# Reshaping a nanobody against a RidA family protein

A phenylalanine on a surface helix is the most distinctive residue of this site, an aromatic ring among largely small or polar neighbours. It belongs to the target, a RidA family protein from Eubacteriales.

Target sequence: MEKITKIETVEVAISRNGISQAVRFGNVLFVSGQVGEDIQGNIPKGIEAQVELAIENARRILRAAGSDLDKVLMCRCFLQKQEDFAGMNQVYFKYFGDAKVGPARYTVVAPPVADCYLFEIAMFAVVE

Starting nanobody: QVQLVESGGGLVQAGGSLRLSCAASGIIVSKNLMAWYRQDPGKQRALVARIYGDGTTKYDDSVKGRFTISRDNAKNTVHLQMNSLKPEDTAVYYCNALDYETADYYWGQGTQVTVSS

Every structure and binding outcome described here is computed, and none is measured. Numbering runs sequentially along each chain and follows no antibody scheme.

The phenylalanine is target F93, and the binder meets it with L98 of its CDR3 loop. Binder Y100 and E101 lie along the same helix, while CDR2 reaches target K94 and the following loop at G97 and D98. Each round makes swaps in the template, the best design so far.

## Round 1: K58F and A103D

The bottom line on K58F with A103D is poorer predicted binding. In the template, binder K58 of CDR2 forms a salt bridge with target D98, and A103 of CDR3 grazes target F85, N89 and R105. The variant has no reliable pose, so it is only an inference that losing the lysine or crowding a carboxylate against the helix is costly.

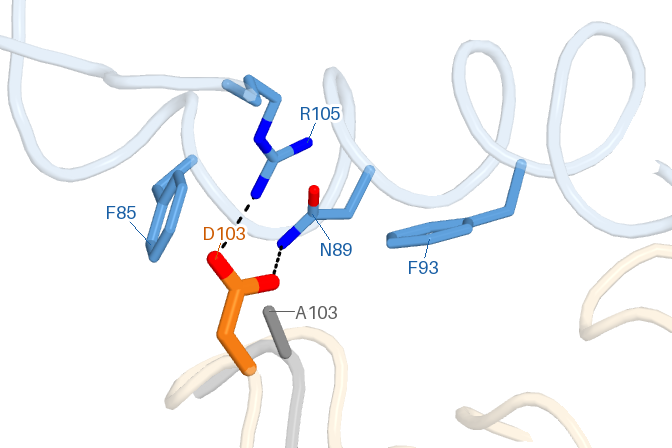
Binder swap A103D, with the old side chain gray, the new one orange, and target F85, N89, F93 and R105 blue. Only one of the repeated predictions is pictured each time, with dashes for its possible hydrogen bonds; the text follows the consensus of the predictions, so the two can differ.

## Round 2: K58R and E101V

The K58R, E101V variant is predicted to bind less tightly than the template. Arginine keeps the charge that pairs with target D98 but changes its shape and reach. Valine puts a branched hydrocarbon where binder E101 rests on target A86. The new contacts are uncertain, and either swap could be responsible.

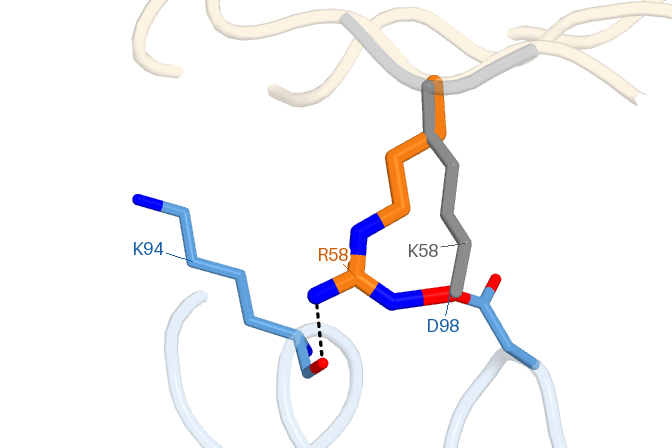
Binder swap K58R with target K94 and D98.

## Round 3: K58F and E101K

With K58F and E101K, computed affinity worsens, and the starting design remains the template. Phenylalanine cannot form the salt bridge to target D98, and lysine reverses the charge beside target A86. The variant cannot be placed with confidence, and the two effects cannot be separated.

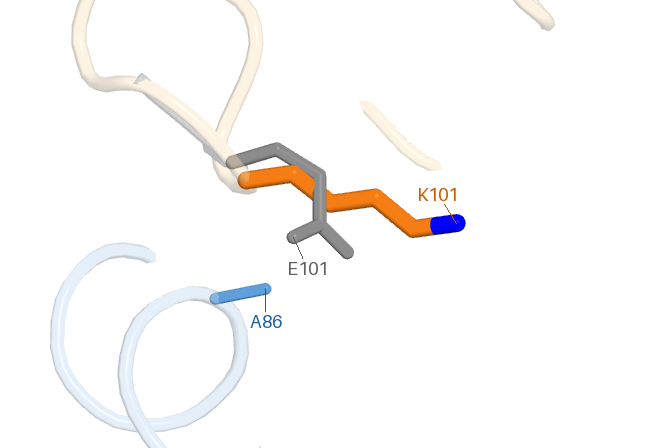
Binder swap E101K with target A86.

## Round 4: Y52H, E101S and Y105N

The swaps Y52H, E101S and Y105N tighten the binder's modelled hold. In CDR2, H52 lies against target K94 as the tyrosine does. In CDR3, S101 only brushes target F85 and A86, and N105 gives up a faint contact with target F93. These lighter contacts do not explain the gain. All three swaps enter the template.

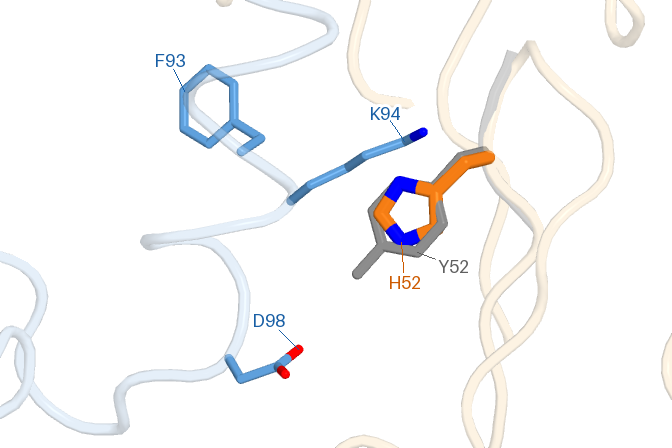
Binder swap Y52H with target F93, K94 and D98.

## Round 5: R50K, K58Y and Y100I

Against the template, the R50K, K58Y, Y100I variant is expected to be a much weaker binder. In the template, R50 of CDR2 hydrogen-bonds to the backbone of target G97, and K58 pairs with target D98. Binder Y100 covers target A86, N89 and Q90, and its backbone hydrogen-bonds to N89. No dependable pose emerges, plausibly because all three attachments are disturbed at once.

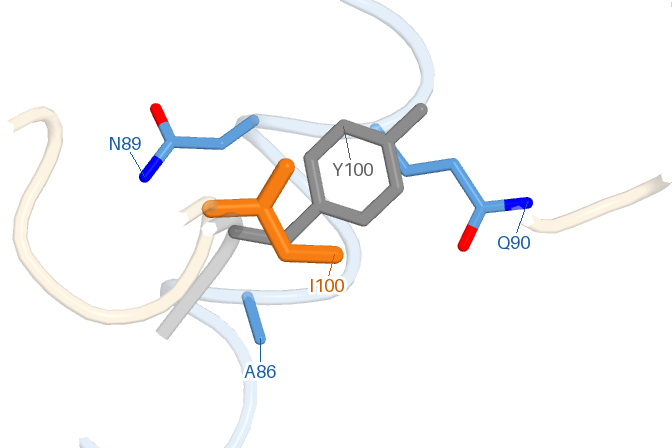
Binder swap Y100I with target A86, N89 and Q90.

## Round 6: Y100R and S101G

Predicted affinity after Y100R and S101G stands far below that of the template. A flexible, charged chain replaces the ring lying over target A86, N89 and Q90, and glycine replaces a serine that makes little contact. The pose is unresolved, but poorer packing and a floppier CDR3 are reasonable suspects.

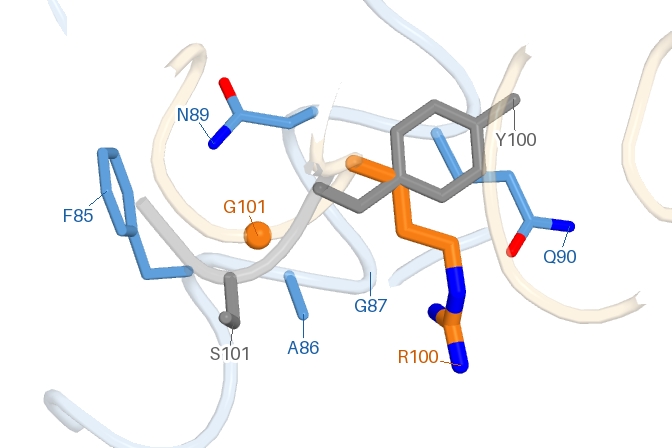
Binder swaps Y100R and S101G, laid onto the earlier design's pose, with target F85, A86, N89 and Q90.

## Round 7: H52Y and T56S

The net result of H52Y with T56S is essentially unchanged predicted binding. The restored tyrosine still rests on target K94 and adds a hydrogen bond to target D98. Position 56 of CDR2 skims K94 with either side chain. An extra hydrogen bond need not help, since it replaces bonds to water. Neither swap is kept.

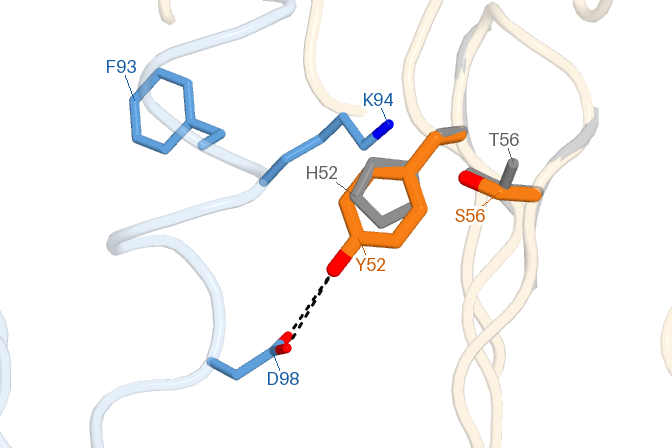
Binder swaps H52Y and T56S with target F93, K94 and D98.

## Round 8: T56S and L98V

The T56S, L98V variant is predicted to bind far more tightly than the template, and replaces it. S56 still only skims target K94. The shorter V98 keeps its contact with target F93, and binder Y100 and A103 now close around that ring too. Framework Y37 gains a hydrogen bond to the backbone of target A99, while binder K58 loses its salt bridge to target D98.

A smaller side chain at position 98 may let CDR3 settle more snugly around F93. Valine is the likelier contributor, since T56S also appears in the neutral round 7, but neither swap is tested alone.

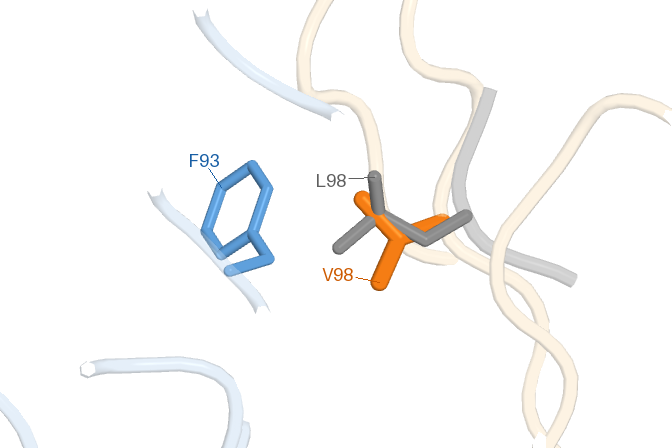
Binder swap L98V with target F93.

## Round 9: R50P, V98P and Y100N

With R50P, V98P and Y100N, computed affinity worsens sharply. In this template, binder R50 hydrogen-bonds to the backbone of target K94 and lies against G97, while V98 and Y100 both meet target F93. The variant finds no convincing pose. The prolines may distort the binder's backbone, and asparagine offers much less packing surface than tyrosine.

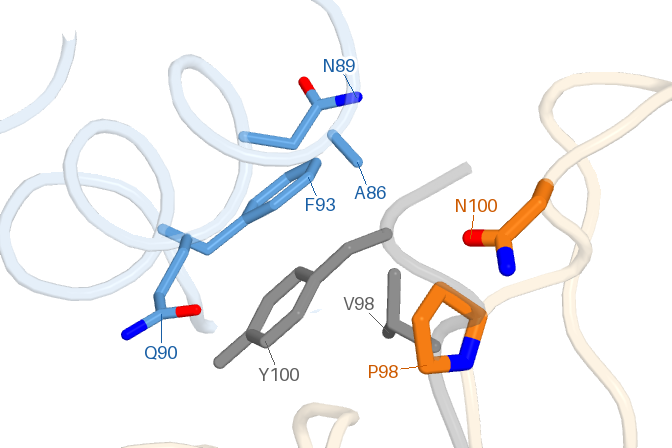
Binder swaps Y100N and V98P, laid onto the earlier design's pose, with target A86, N89, Q90 and F93.

## Round 10: R50K and Y100R

The swaps R50K and Y100R greatly loosen the modelled hold. Lysine keeps the charge of binder R50 but lacks its flat guanidinium group, which may suit the target backbone around K94 and G97. Position 100 also loses its ring on the helix. Without a trustworthy pose, both explanations remain tentative.

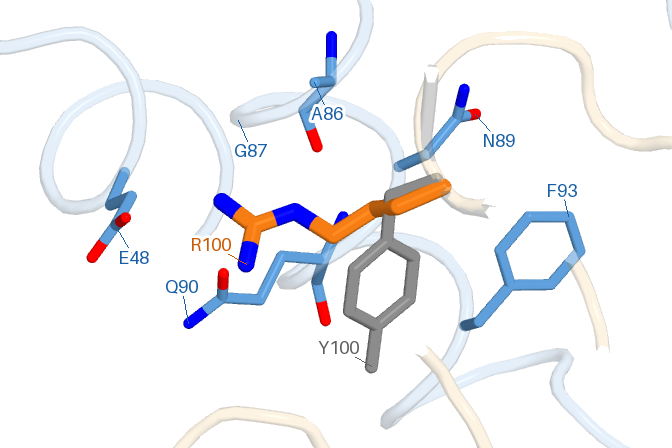
Binder swap Y100R, laid onto the earlier design's pose, with target E48, A86, N89, Q90 and F93.

## Round 11: L33I and S101V

Compared with the template, the L33I, S101V variant is predicted to be much the weaker binder. L33 of CDR1 presses on target F93, whereas S101 hardly reaches target F85 and A86. Both replacements branch close to the backbone, which might spoil the fit around F93 or alter CDR3. The variant's placement is too uncertain to tell.

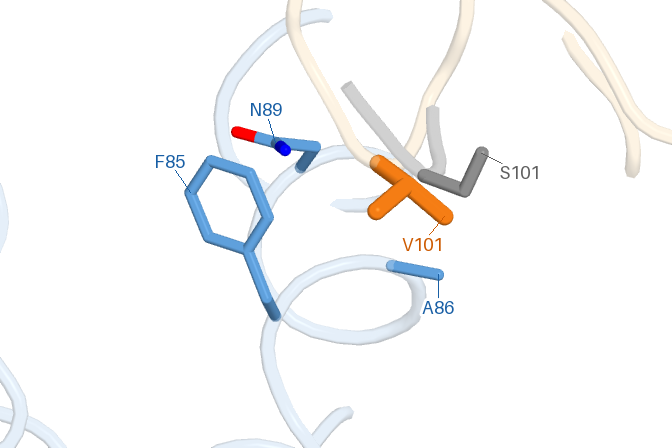
Binder swap S101V, laid onto the earlier design's pose, with target F85, A86 and N89.

## Round 12: S56G and Y100T

Expected affinity after S56G and Y100T falls far below the template's. Binder S56 has only a glancing contact with target K94, while Y100 spans the helix from A86 to F93. Threonine probably cannot cover that surface, although no clear pose confirms this and the glycine may also contribute.

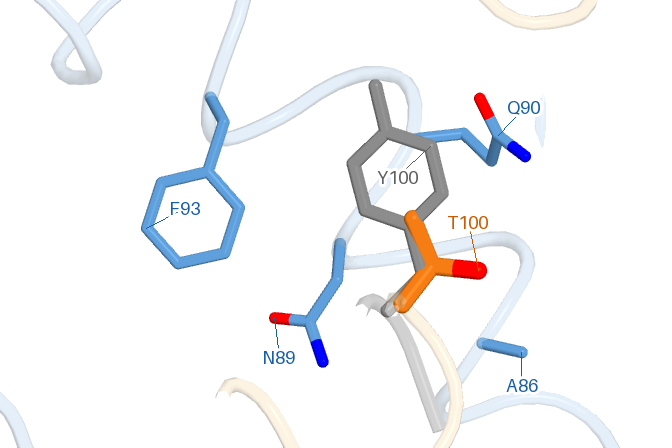
Binder swap Y100T with target A86, N89, Q90 and F93.

## Round 13: R50S, G53Q and S56E

The upshot of R50S, G53Q and S56E, all in CDR2, is much poorer predicted binding. S50 touches and hydrogen-bonds to target D98, in place of the arginine's contacts with K94 and G97. Q53 rests on target Q90, which the glycine scarcely reaches, and E56 stays marginal to K94.

Elsewhere, binder L33 meets target G97 and K58 regains its salt bridge to target D98, but Y37 loses its bond to target A99. The new contacts apparently fail to repay the lost hydrogen bonds to the target backbone.

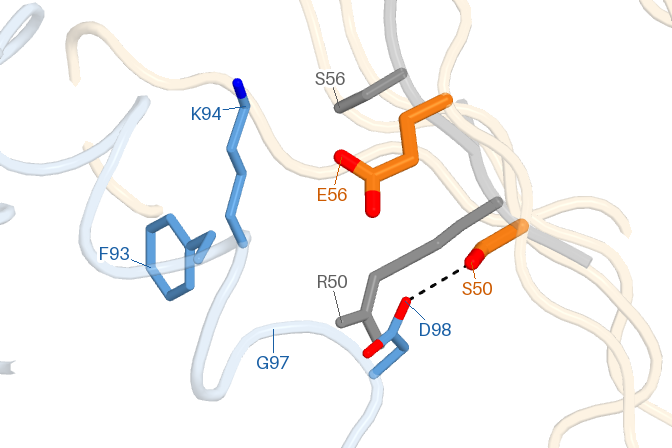
Binder swaps R50S and S56E with target F93, K94, G97 and D98.

## Round 14: H52Y and A103D

The H52Y, A103D variant is modelled as binding far less tightly than the template. It has no settled pose, whereas the template sets H52 against target K94 and A103 against target F93. Tyrosine at position 52 appears tolerated in round 7, so suspicion falls on the aspartate, which would have to shed water beside a nonpolar ring.

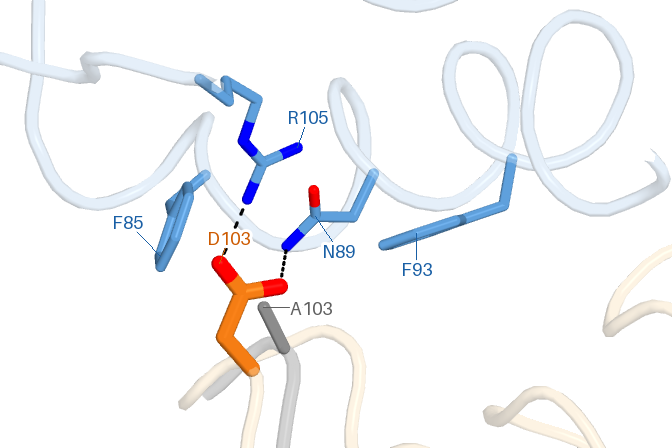
Binder swap A103D with target F85, N89, F93 and R105.

## Round 15: S101E and D104E

With S101E and D104E, both in CDR3, computed affinity improves. The restored E101 lies against target A86, which serine only brushes, and position 104 makes no lasting target contact with either side chain. The added packing may help, but round 4 improves while removing this same glutamate, so the cause remains open. Both swaps join the template.

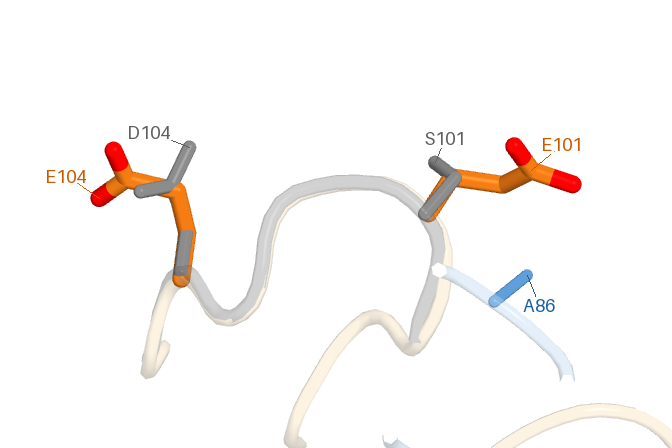
Binder swaps S101E and D104E with target A86.

## Round 16: H52W and Y100H

The swaps H52W and Y100H leave the predicted hold much looser. Both positions stay aromatic, yet no reliable pose results. Tryptophan may be too bulky beside target K94, and histidine may be too small and polar to replace tyrosine across target A86, N89, Q90 and F93.

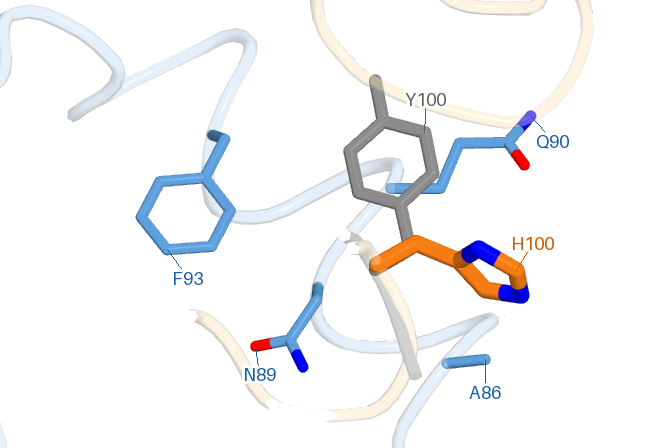
Binder swap Y100H, laid onto the earlier design's pose, with target A86, N89, Q90 and F93.

## Round 17: D54E and A103G

Relative to the template, the D54E, A103G variant is expected to be a far weaker binder. D54 of CDR2 forms a salt bridge with target K94, which the longer glutamate could misalign. Glycine removes the methyl group that binder A103 offers to target F93. The variant's contacts are undetermined, and the template stands.

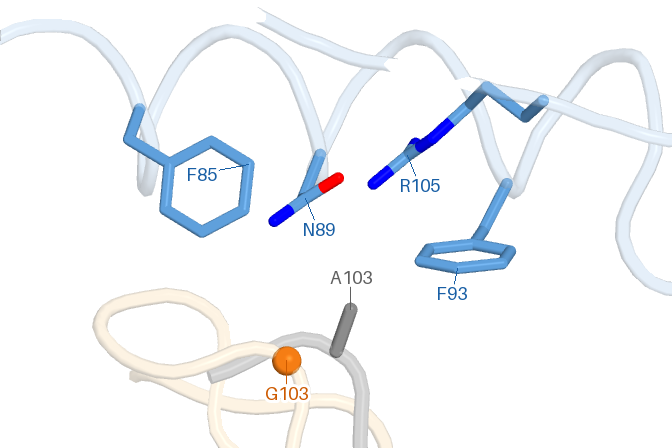
Binder swap A103G with target F85, N89, F93 and R105.

## The resulting design

The best design overall is the template from round 15: QVQLVESGGGLVQAGGSLRLSCAASGIIVSKNLMAWYRQDPGKQRALVARIHGDGSTKYDDSVKGRFTISRDNAKNTVHLQMNSLKPEDTAVYYCNAVDYETAENYWGQGTQVTVSS

It carries Y52H, T56S, L98V, D104E and Y105N, with position 101 back at its original glutamate. Its predicted binding is far better than that of the starting nanobody, and confidence in the modelled interface is moderate.

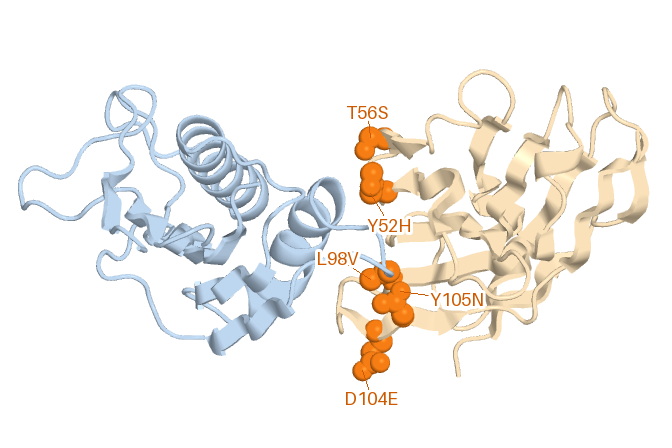
The final complex, with the target pale blue, the binder pale orange, and side chains that differ from the start as orange spheres.

## What this target wants from a binder

The predictions favor a close, nonpolar enclosure of target F93, formed by binder L33, V98, Y100 and A103, with compact side chains at 98 and 103. They also favor tyrosine at 100, lying along the helix, with E101 beside target A86. Every variant that replaces Y100 fares far worse, although each carries other swaps as well.

Polar contacts border this core. The favored arrangement keeps binder R50 bonded to the target backbone, D54 paired with target K94, and histidine or tyrosine at 52 against that lysine. The framework holds the target loop, with L47 on D98 and with Y37 and W107 at A99.

The predictions disfavor variants that replace R50 or Y100, put aspartate or glycine at 103, or introduce prolines at the interface. Variants replacing K58 also lose ground, even though its salt bridge appears dispensable. Because swaps are always combined, these preferences are inferences, but they suggest that side-chain size and shape deserve care here even when a swap looks conservative.